The target is a TOBE domain-containing protein from Flavobacteriaceae.

Target sequence: MNRLKGHIREIEVAGNLSRVTVELPTGIRVNAIVIETPETASYLELNRTIHVLFKETEVILAKDPQVSISLNNRISGEITSLKTGSLFCEVALQTSAGAIQALIGKDTLDKWPLKAGETVTAMVKMNEIMLQE

Starting minibinder: MIEEYIEEIEEKLIEVAKNHLGEEIESLVDYEIEEDEEFYTVYVRFKKKDGGYILFKVRSYIDKKGKVIVNSLNFEIIN

All structures and outcomes here are computed predictions, and none has been tested by experiment.

## Mutant 1: K12H and L73I

In the starting binder, our first incumbent, Lys12 of helix 1 forms a salt bridge with target Glu36. Binder Leu73, in a loop, rests against target Ile35 and makes backbone hydrogen bonds to Asn127. Together, K12H and L73I are predicted to be deleterious. No reliable binding mode emerges. A mostly uncharged histidine would probably lose the salt bridge, but either edit could be responsible.

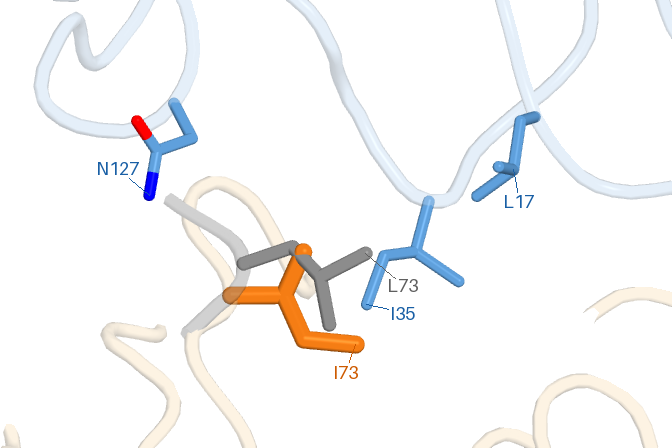
L73I near target Leu17, Ile35 and Asn127, with the old side chain gray, the new one orange and target residues blue. Throughout, dashed lines are the polar contacts of just the one model drawn; a bond that most other predictions lack is treated as absent in the text.

## Mutant 2: E15G and D36N

E15G removes a helix side chain lying against target Asn16, while D36N neutralizes a loop residue paired with target Lys55. The combination is computed to be unfavorable. Binder Gly15 only grazes target Asn16, and binder Asn36 holds no lasting contact. The lost salt bridge may matter, as may glycine's tendency to destabilize helices.

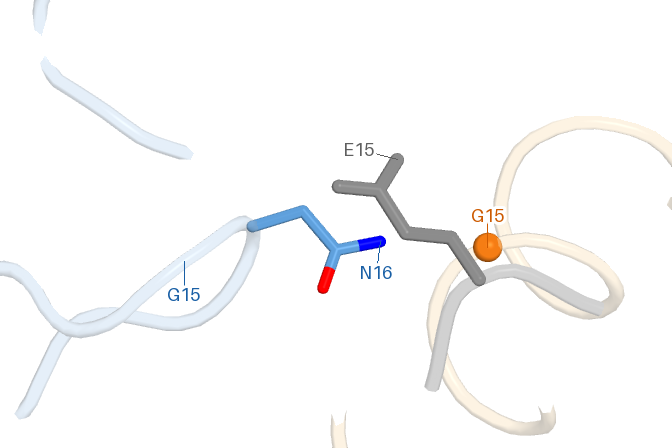
E15G beside target Gly15 and Asn16.

## Mutant 3: N71M and L73A

Binder Asn71, on strand 4, touches target Met130 and hydrogen-bonds to the backbone of Leu131. N71M makes it nonpolar, and L73A shortens the side chain that meets target Ile35. This mutant is predicted to be strongly deleterious. It cannot be placed with confidence, perhaps because it gives up both a polar contact and hydrophobic packing.

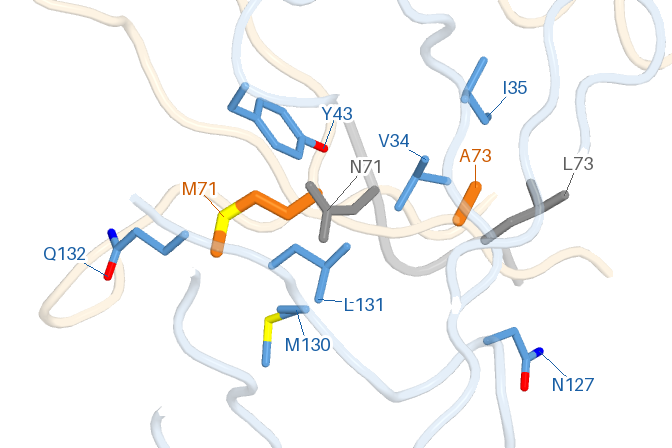
N71M and L73A among target Ile35, Asn127, Met130 and Leu131.

## Mutant 4: E37I and Y61T

E37I alters a loop residue that brushes target Met1. Y61T replaces a strand 3 tyrosine that lies against target Gln132 and hydrogen-bonds to the Leu131 backbone. The pair is computed to be unfavorable. Binder Ile37 has no stable partner, while Thr61 keeps the hydrogen bond but trades target Gln132 for Met130. Losing the ring may outweigh new packing between helix 1 and target Ile35, though neither edit is isolated.

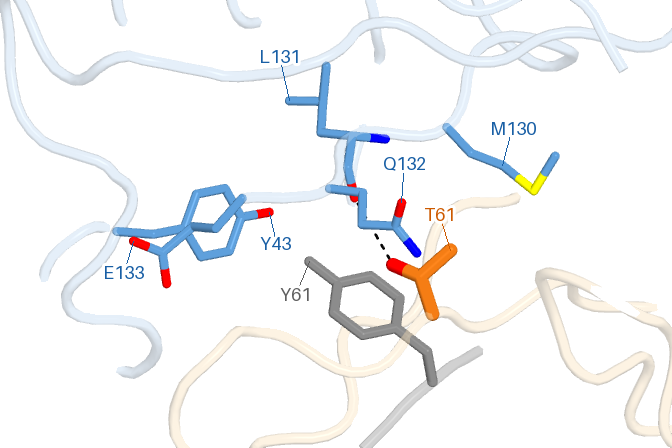
Y61T near target Met130, Leu131 and Gln132.

## Mutant 5: N71L

N71L changes only the binder asparagine that hydrogen-bonds to target Leu131. The edit is predicted to be strongly deleterious, and no convincing complex forms in the model. Leucine is close to asparagine in size but has no polar side-chain atoms, which suggests that this site beside the target backbone needs polarity.

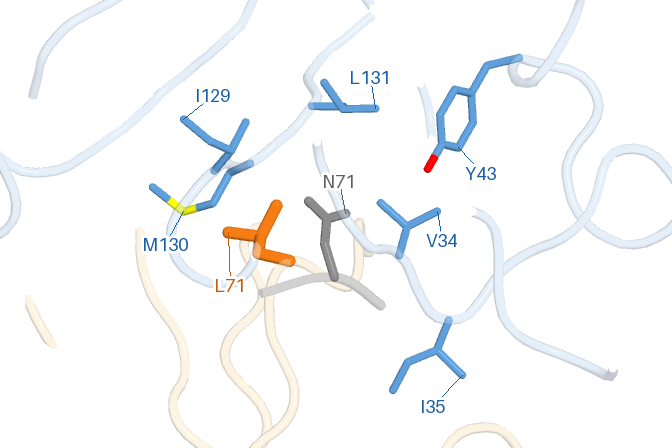
N71L near target Val34, Tyr43, Met130 and Leu131.

## Mutant 6: E37D

E37D shortens the loop glutamate that just reaches target Met1. It is predicted to be neutral, so the incumbent stays. Binder Asp37 makes no persistent contact, consistent with a position at the margin of the interface.

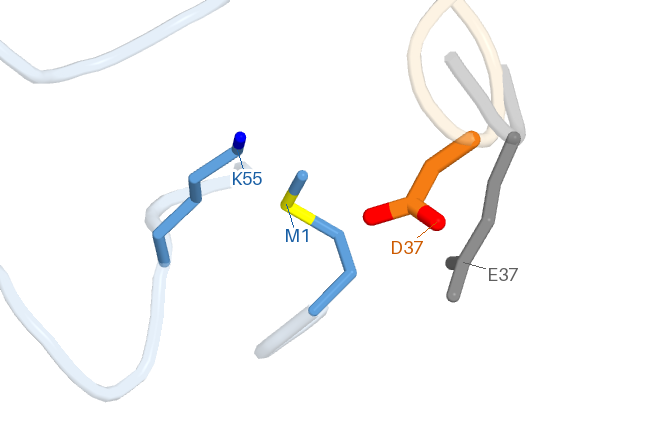
E37D with target Met1 and Lys55.

## Mutant 7: R59Y

Binder Arg59, on strand 3, lies against target Met130 and the like-charged Lys55. R59Y is predicted to be neutral and is not kept. The tyrosine retains both contacts and hydrogen-bonds to target Glu128. Elsewhere, contacts appear at binder Val16 and Ser72, but the Asp36 salt bridge and Leu73 packing disappear. Gains and losses plausibly cancel.

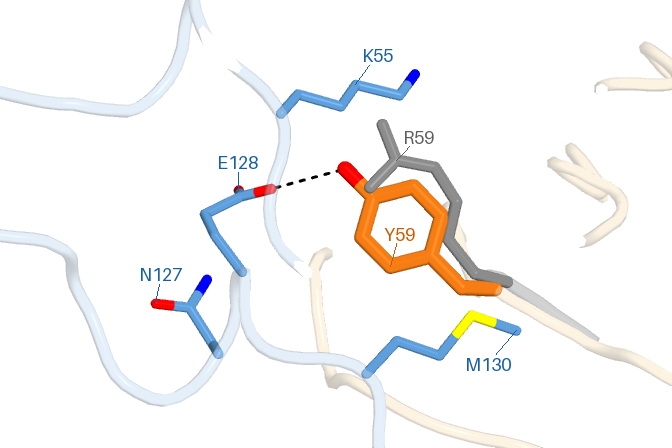
R59Y among target Lys55, Glu128 and Met130.

## Mutant 8: K12H and R59L

K12H again replaces the partner of target Glu36, and R59L removes the positive charge beside target Lys55. The result is computed to be unfavorable, with no dependable binding geometry. Both mutants containing K12H fare poorly, which casts suspicion on that edit without separating it from its companions.

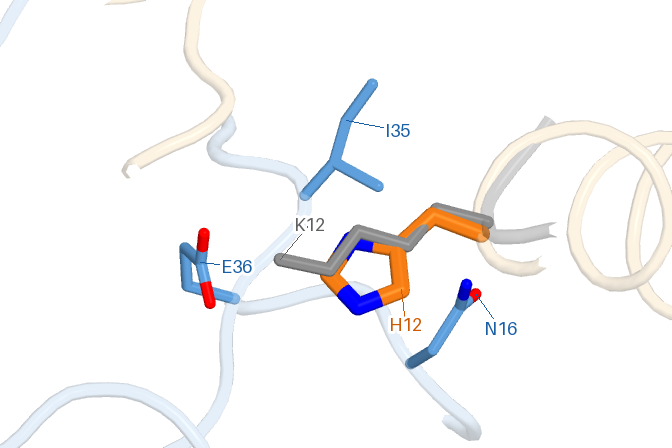
K12H near target Asn16, Ile35 and Glu36.

## Mutant 9: N71E

N71E puts a longer, acidic side chain where asparagine meets target Met130 and Leu131. It is predicted to be beneficial, and the mutant becomes the incumbent. Binder Glu71 preserves the hydrogen bond to the target backbone, adds one to target Tyr43, and extends its packing to Val34 and Leu131. Unlike leucine, it can satisfy the polar groups here, a likely source of the gain.

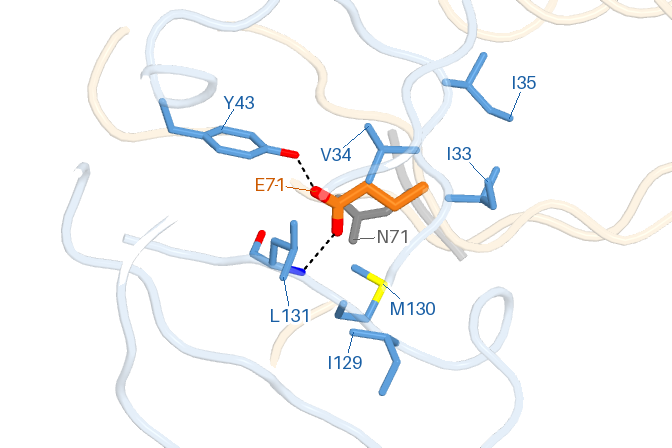
N71E among target Val34, Tyr43, Met130 and Leu131.

## Mutant 10: R59K and I69Y

In the new incumbent, Arg59 forms a salt bridge with target Glu128, and binder Ile69, on strand 4, touches target Glu36 and Tyr43. R59K with I69Y is computed to be highly unfavorable. The binder's placement becomes uncertain, so contacts cannot explain the result. Keeping a positive charge at position 59 evidently does not protect this pair.

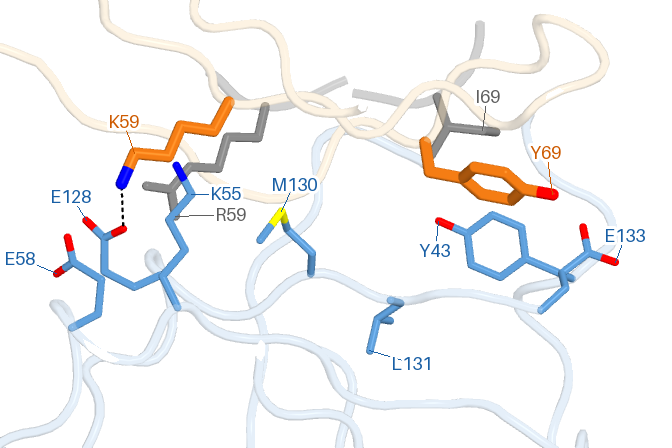
I69Y and R59K with target Tyr43, Lys55, Glu128 and Met130.

## Mutant 11: E15K and I69Y

I69Y returns beside target Tyr43, now with E15K, which reverses the charge next to target Asn16. This combination is computed to be favorable, and both edits are carried forward. Binder Tyr69 adds target Ala41 to the isoleucine's contacts, whereas binder Lys15 only skims the target. Broader packing by the ring is a plausible cause. Since tyrosine is tolerated here, R59K becomes the likelier liability in mutant 10.

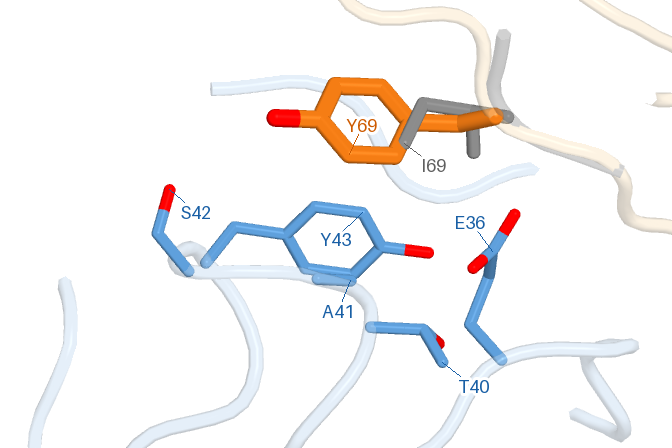
I69Y beside target Glu36, Ala41 and Tyr43.

## Mutant 12: R59N

R59N shortens and neutralizes the arginine that touches target Met130 and pairs with Glu128. The edit is predicted to be deleterious. Asparagine still meets Met130 but loses the salt bridge. Engaging Glu128 may be what counts: tyrosine manages it at no net cost, while lysine may lack the necessary geometry.

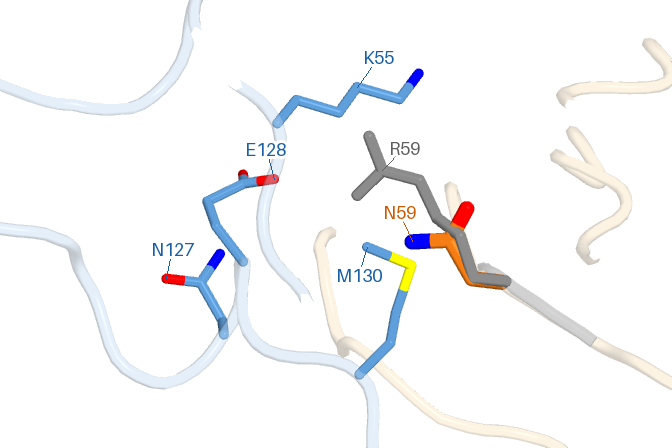
R59N near target Lys55, Glu128 and Met130.

## Mutant 13: E38G

Binder Glu38, in a loop, forms a salt bridge with target Arg3, leans on Leu53 and hydrogen-bonds through its backbone to Gln132. E38G is computed to be highly unfavorable. No trustworthy complex remains. Glycine removes the charge and packing surface and may also loosen the loop, so the glutamate appears to be an anchor.

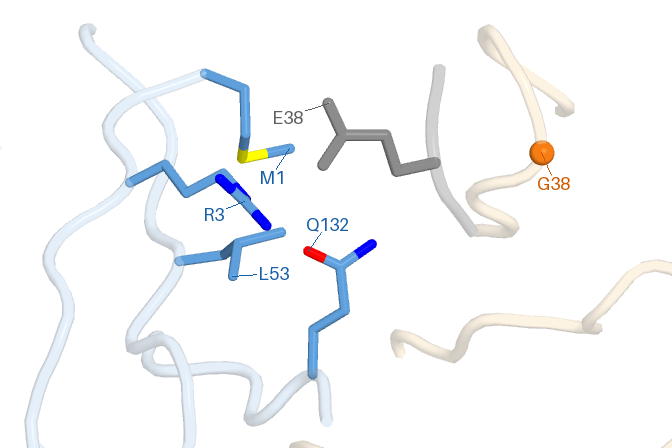
E38G with target Met1, Arg3, Leu53 and Gln132.

## Mutant 14: K12Q and E38L

K12Q and E38L neutralize the binder's salt-bridge partners for target Glu36 and Arg3, respectively. They are predicted to be strongly deleterious, leaving the binding mode unresolved. This hints that bulk alone cannot replace the glutamate, although K12Q may share the blame.

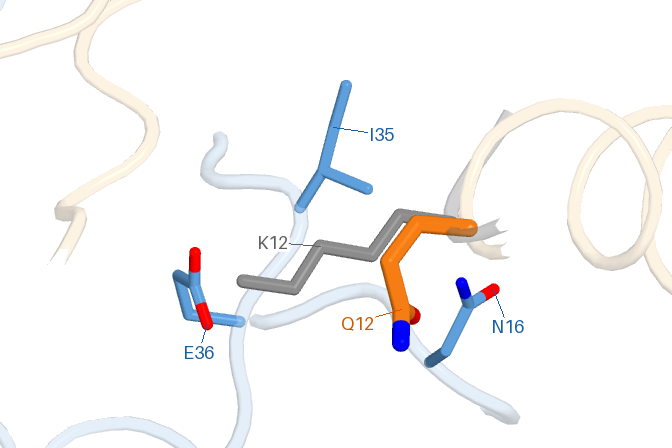
K12Q, laid onto the earlier design's pose, near target Asn16, Ile35 and Glu36.

## Mutant 15: D63N and E71S

Binder Asp63, on strand 3, has no regular partner, while Glu71 touches target Val34 and hydrogen-bonds to Tyr43 and Leu131. D63N with E71S is predicted to be beneficial, and both enter the incumbent. The serine keeps only the Val34 contact, but binder Asn63 and Tyr61 now hydrogen-bond to target Glu133. Removing negative charge may ease the approach to that acidic residue, though the credit cannot be divided between the edits.

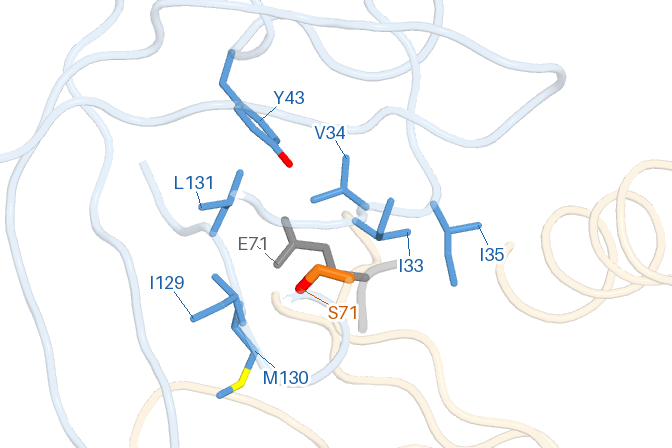
E71S near target Val34, Tyr43 and Leu131.

## Mutant 16: Y69L

Y69L replaces the ring spanning target Glu36, Ala41 and Tyr43. The edit is computed to be unfavorable. Leucine keeps the latter two contacts but loses Glu36, supporting the idea that a broad aromatic side chain covers this target loop better.

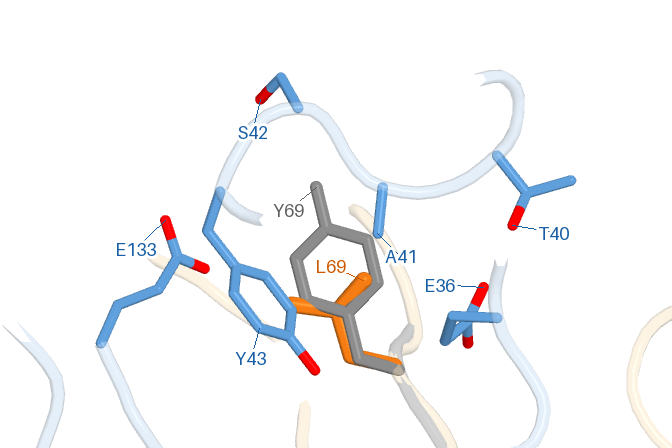
Y69L beside target Glu36, Ala41 and Tyr43.

## Mutant 17: H20Y

Binder His20, in helix 1, sits against target Ala14 and Leu17 and hydrogen-bonds to the Ala14 backbone. H20Y is predicted to be deleterious. Tyrosine retains these contacts and adds a bond to the backbone of target Gly15, so the contacts do not explain the decline.

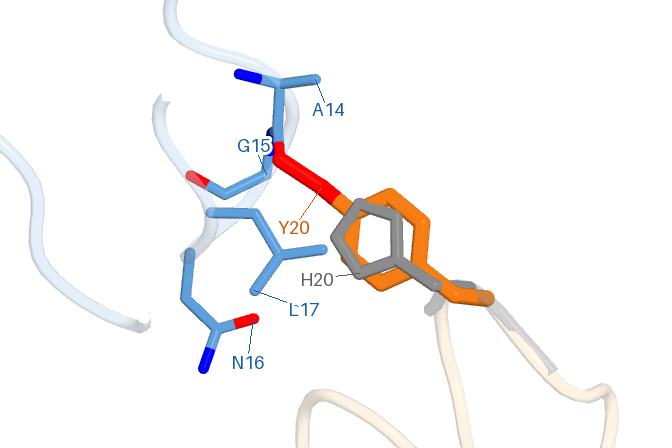
H20Y with target Ala14, Gly15, Asn16 and Leu17.

## Mutant 18: H20N and S72G

H20N places a smaller polar residue beside target Ala14, and S72G removes a loop hydroxyl bonded to the backbone of target Asn127. The pair is computed to be favorable and is adopted. Binder Asn20 hydrogen-bonds to the backbones of target Ala14 and Asn16, and binder Val16 settles against target Asn16 and Leu17. Binder Gly72 makes only glancing contacts. A compact amide may fit the target loop better than a ring, though glycine's flexibility could also contribute.

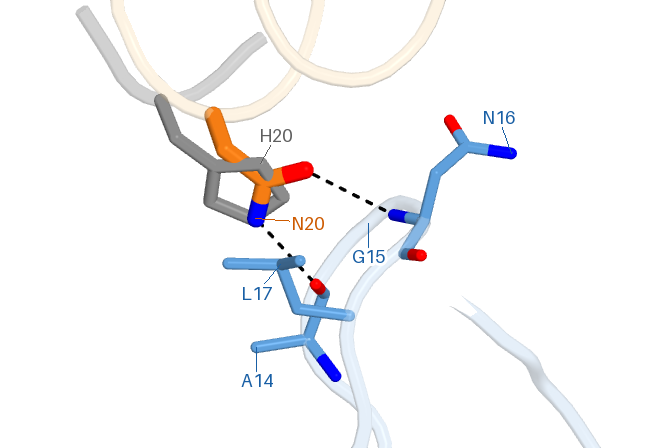
H20N with target Ala14, Gly15, Asn16 and Leu17.

## Mutant 19: F39Y and K57R

F39Y adds a hydroxyl to the loop phenylalanine nestled among target Met1, Lys55 and Met130. K57R alters a strand 3 residue with no consistent target contact. The edits are predicted to be neutral, and the incumbent stands. The tyrosine hydrogen-bonds to target Lys55 and the arginine pairs with target Glu128, but binder Asn74 loses its bonds to target Asn127 and Glu128. The new interactions seem merely to replace old ones.

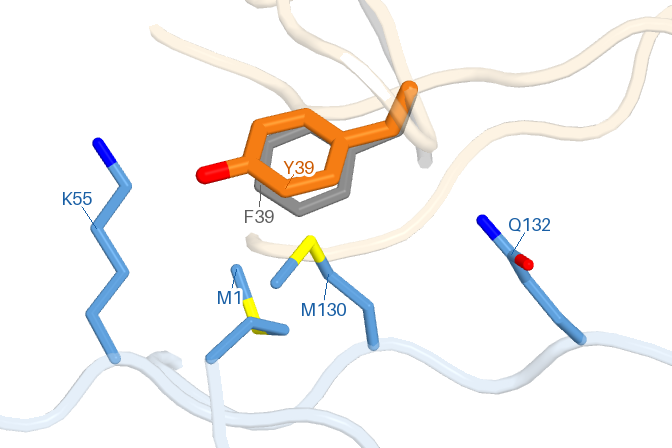
F39Y among target Met1, Lys55, Met130 and Gln132.

## The resulting design

The best design is mutant 18, which differs from the start by E15K, H20N, D63N, I69Y, N71S and S72G. Its interface is confidently modelled and is computed to be far more favorable than the original.

Final sequence: MIEEYIEEIEEKLIKVAKNNLGEEIESLVDYEIEEDEEFYTVYVRFKKKDGGYILFKVRSYINKKGKVYVSGLNFEIIN

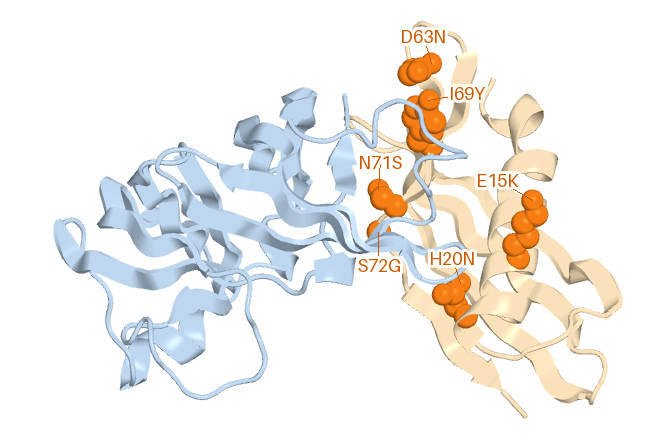
The final complex, with the target pale blue, the binder pale orange and side chains that differ from the start as orange spheres.

The predictions favor a binder whose Val70 and Leu73 pair backbone to backbone with target Ile35 and Asn127, respectively. Nearby, they favor an aromatic residue at binder position 69 and a polar one at 71, with serine at 71 accompanied by Asn63, which joins binder Tyr61 in engaging target Glu133. At binder position 20, they favor a small amide facing the target backbone, tested only alongside Gly72.

Among the binder's charged residues, the clearest support is for keeping Glu38, near target Arg3 and Leu53, although its salt bridge is absent from the final model. Binder Lys12 and Asp36 complement target Glu36 and Lys55, but the evidence for them comes from paired edits. Against target Met130, the predictions accept an aromatic ring at binder position 39 and arginine or tyrosine at 59.

The binder edits to avoid, by these predictions, are those that make position 71 hydrophobic, strip away the glutamate at 38, shorten the side chains at 59 or 69, or put tyrosine at 20.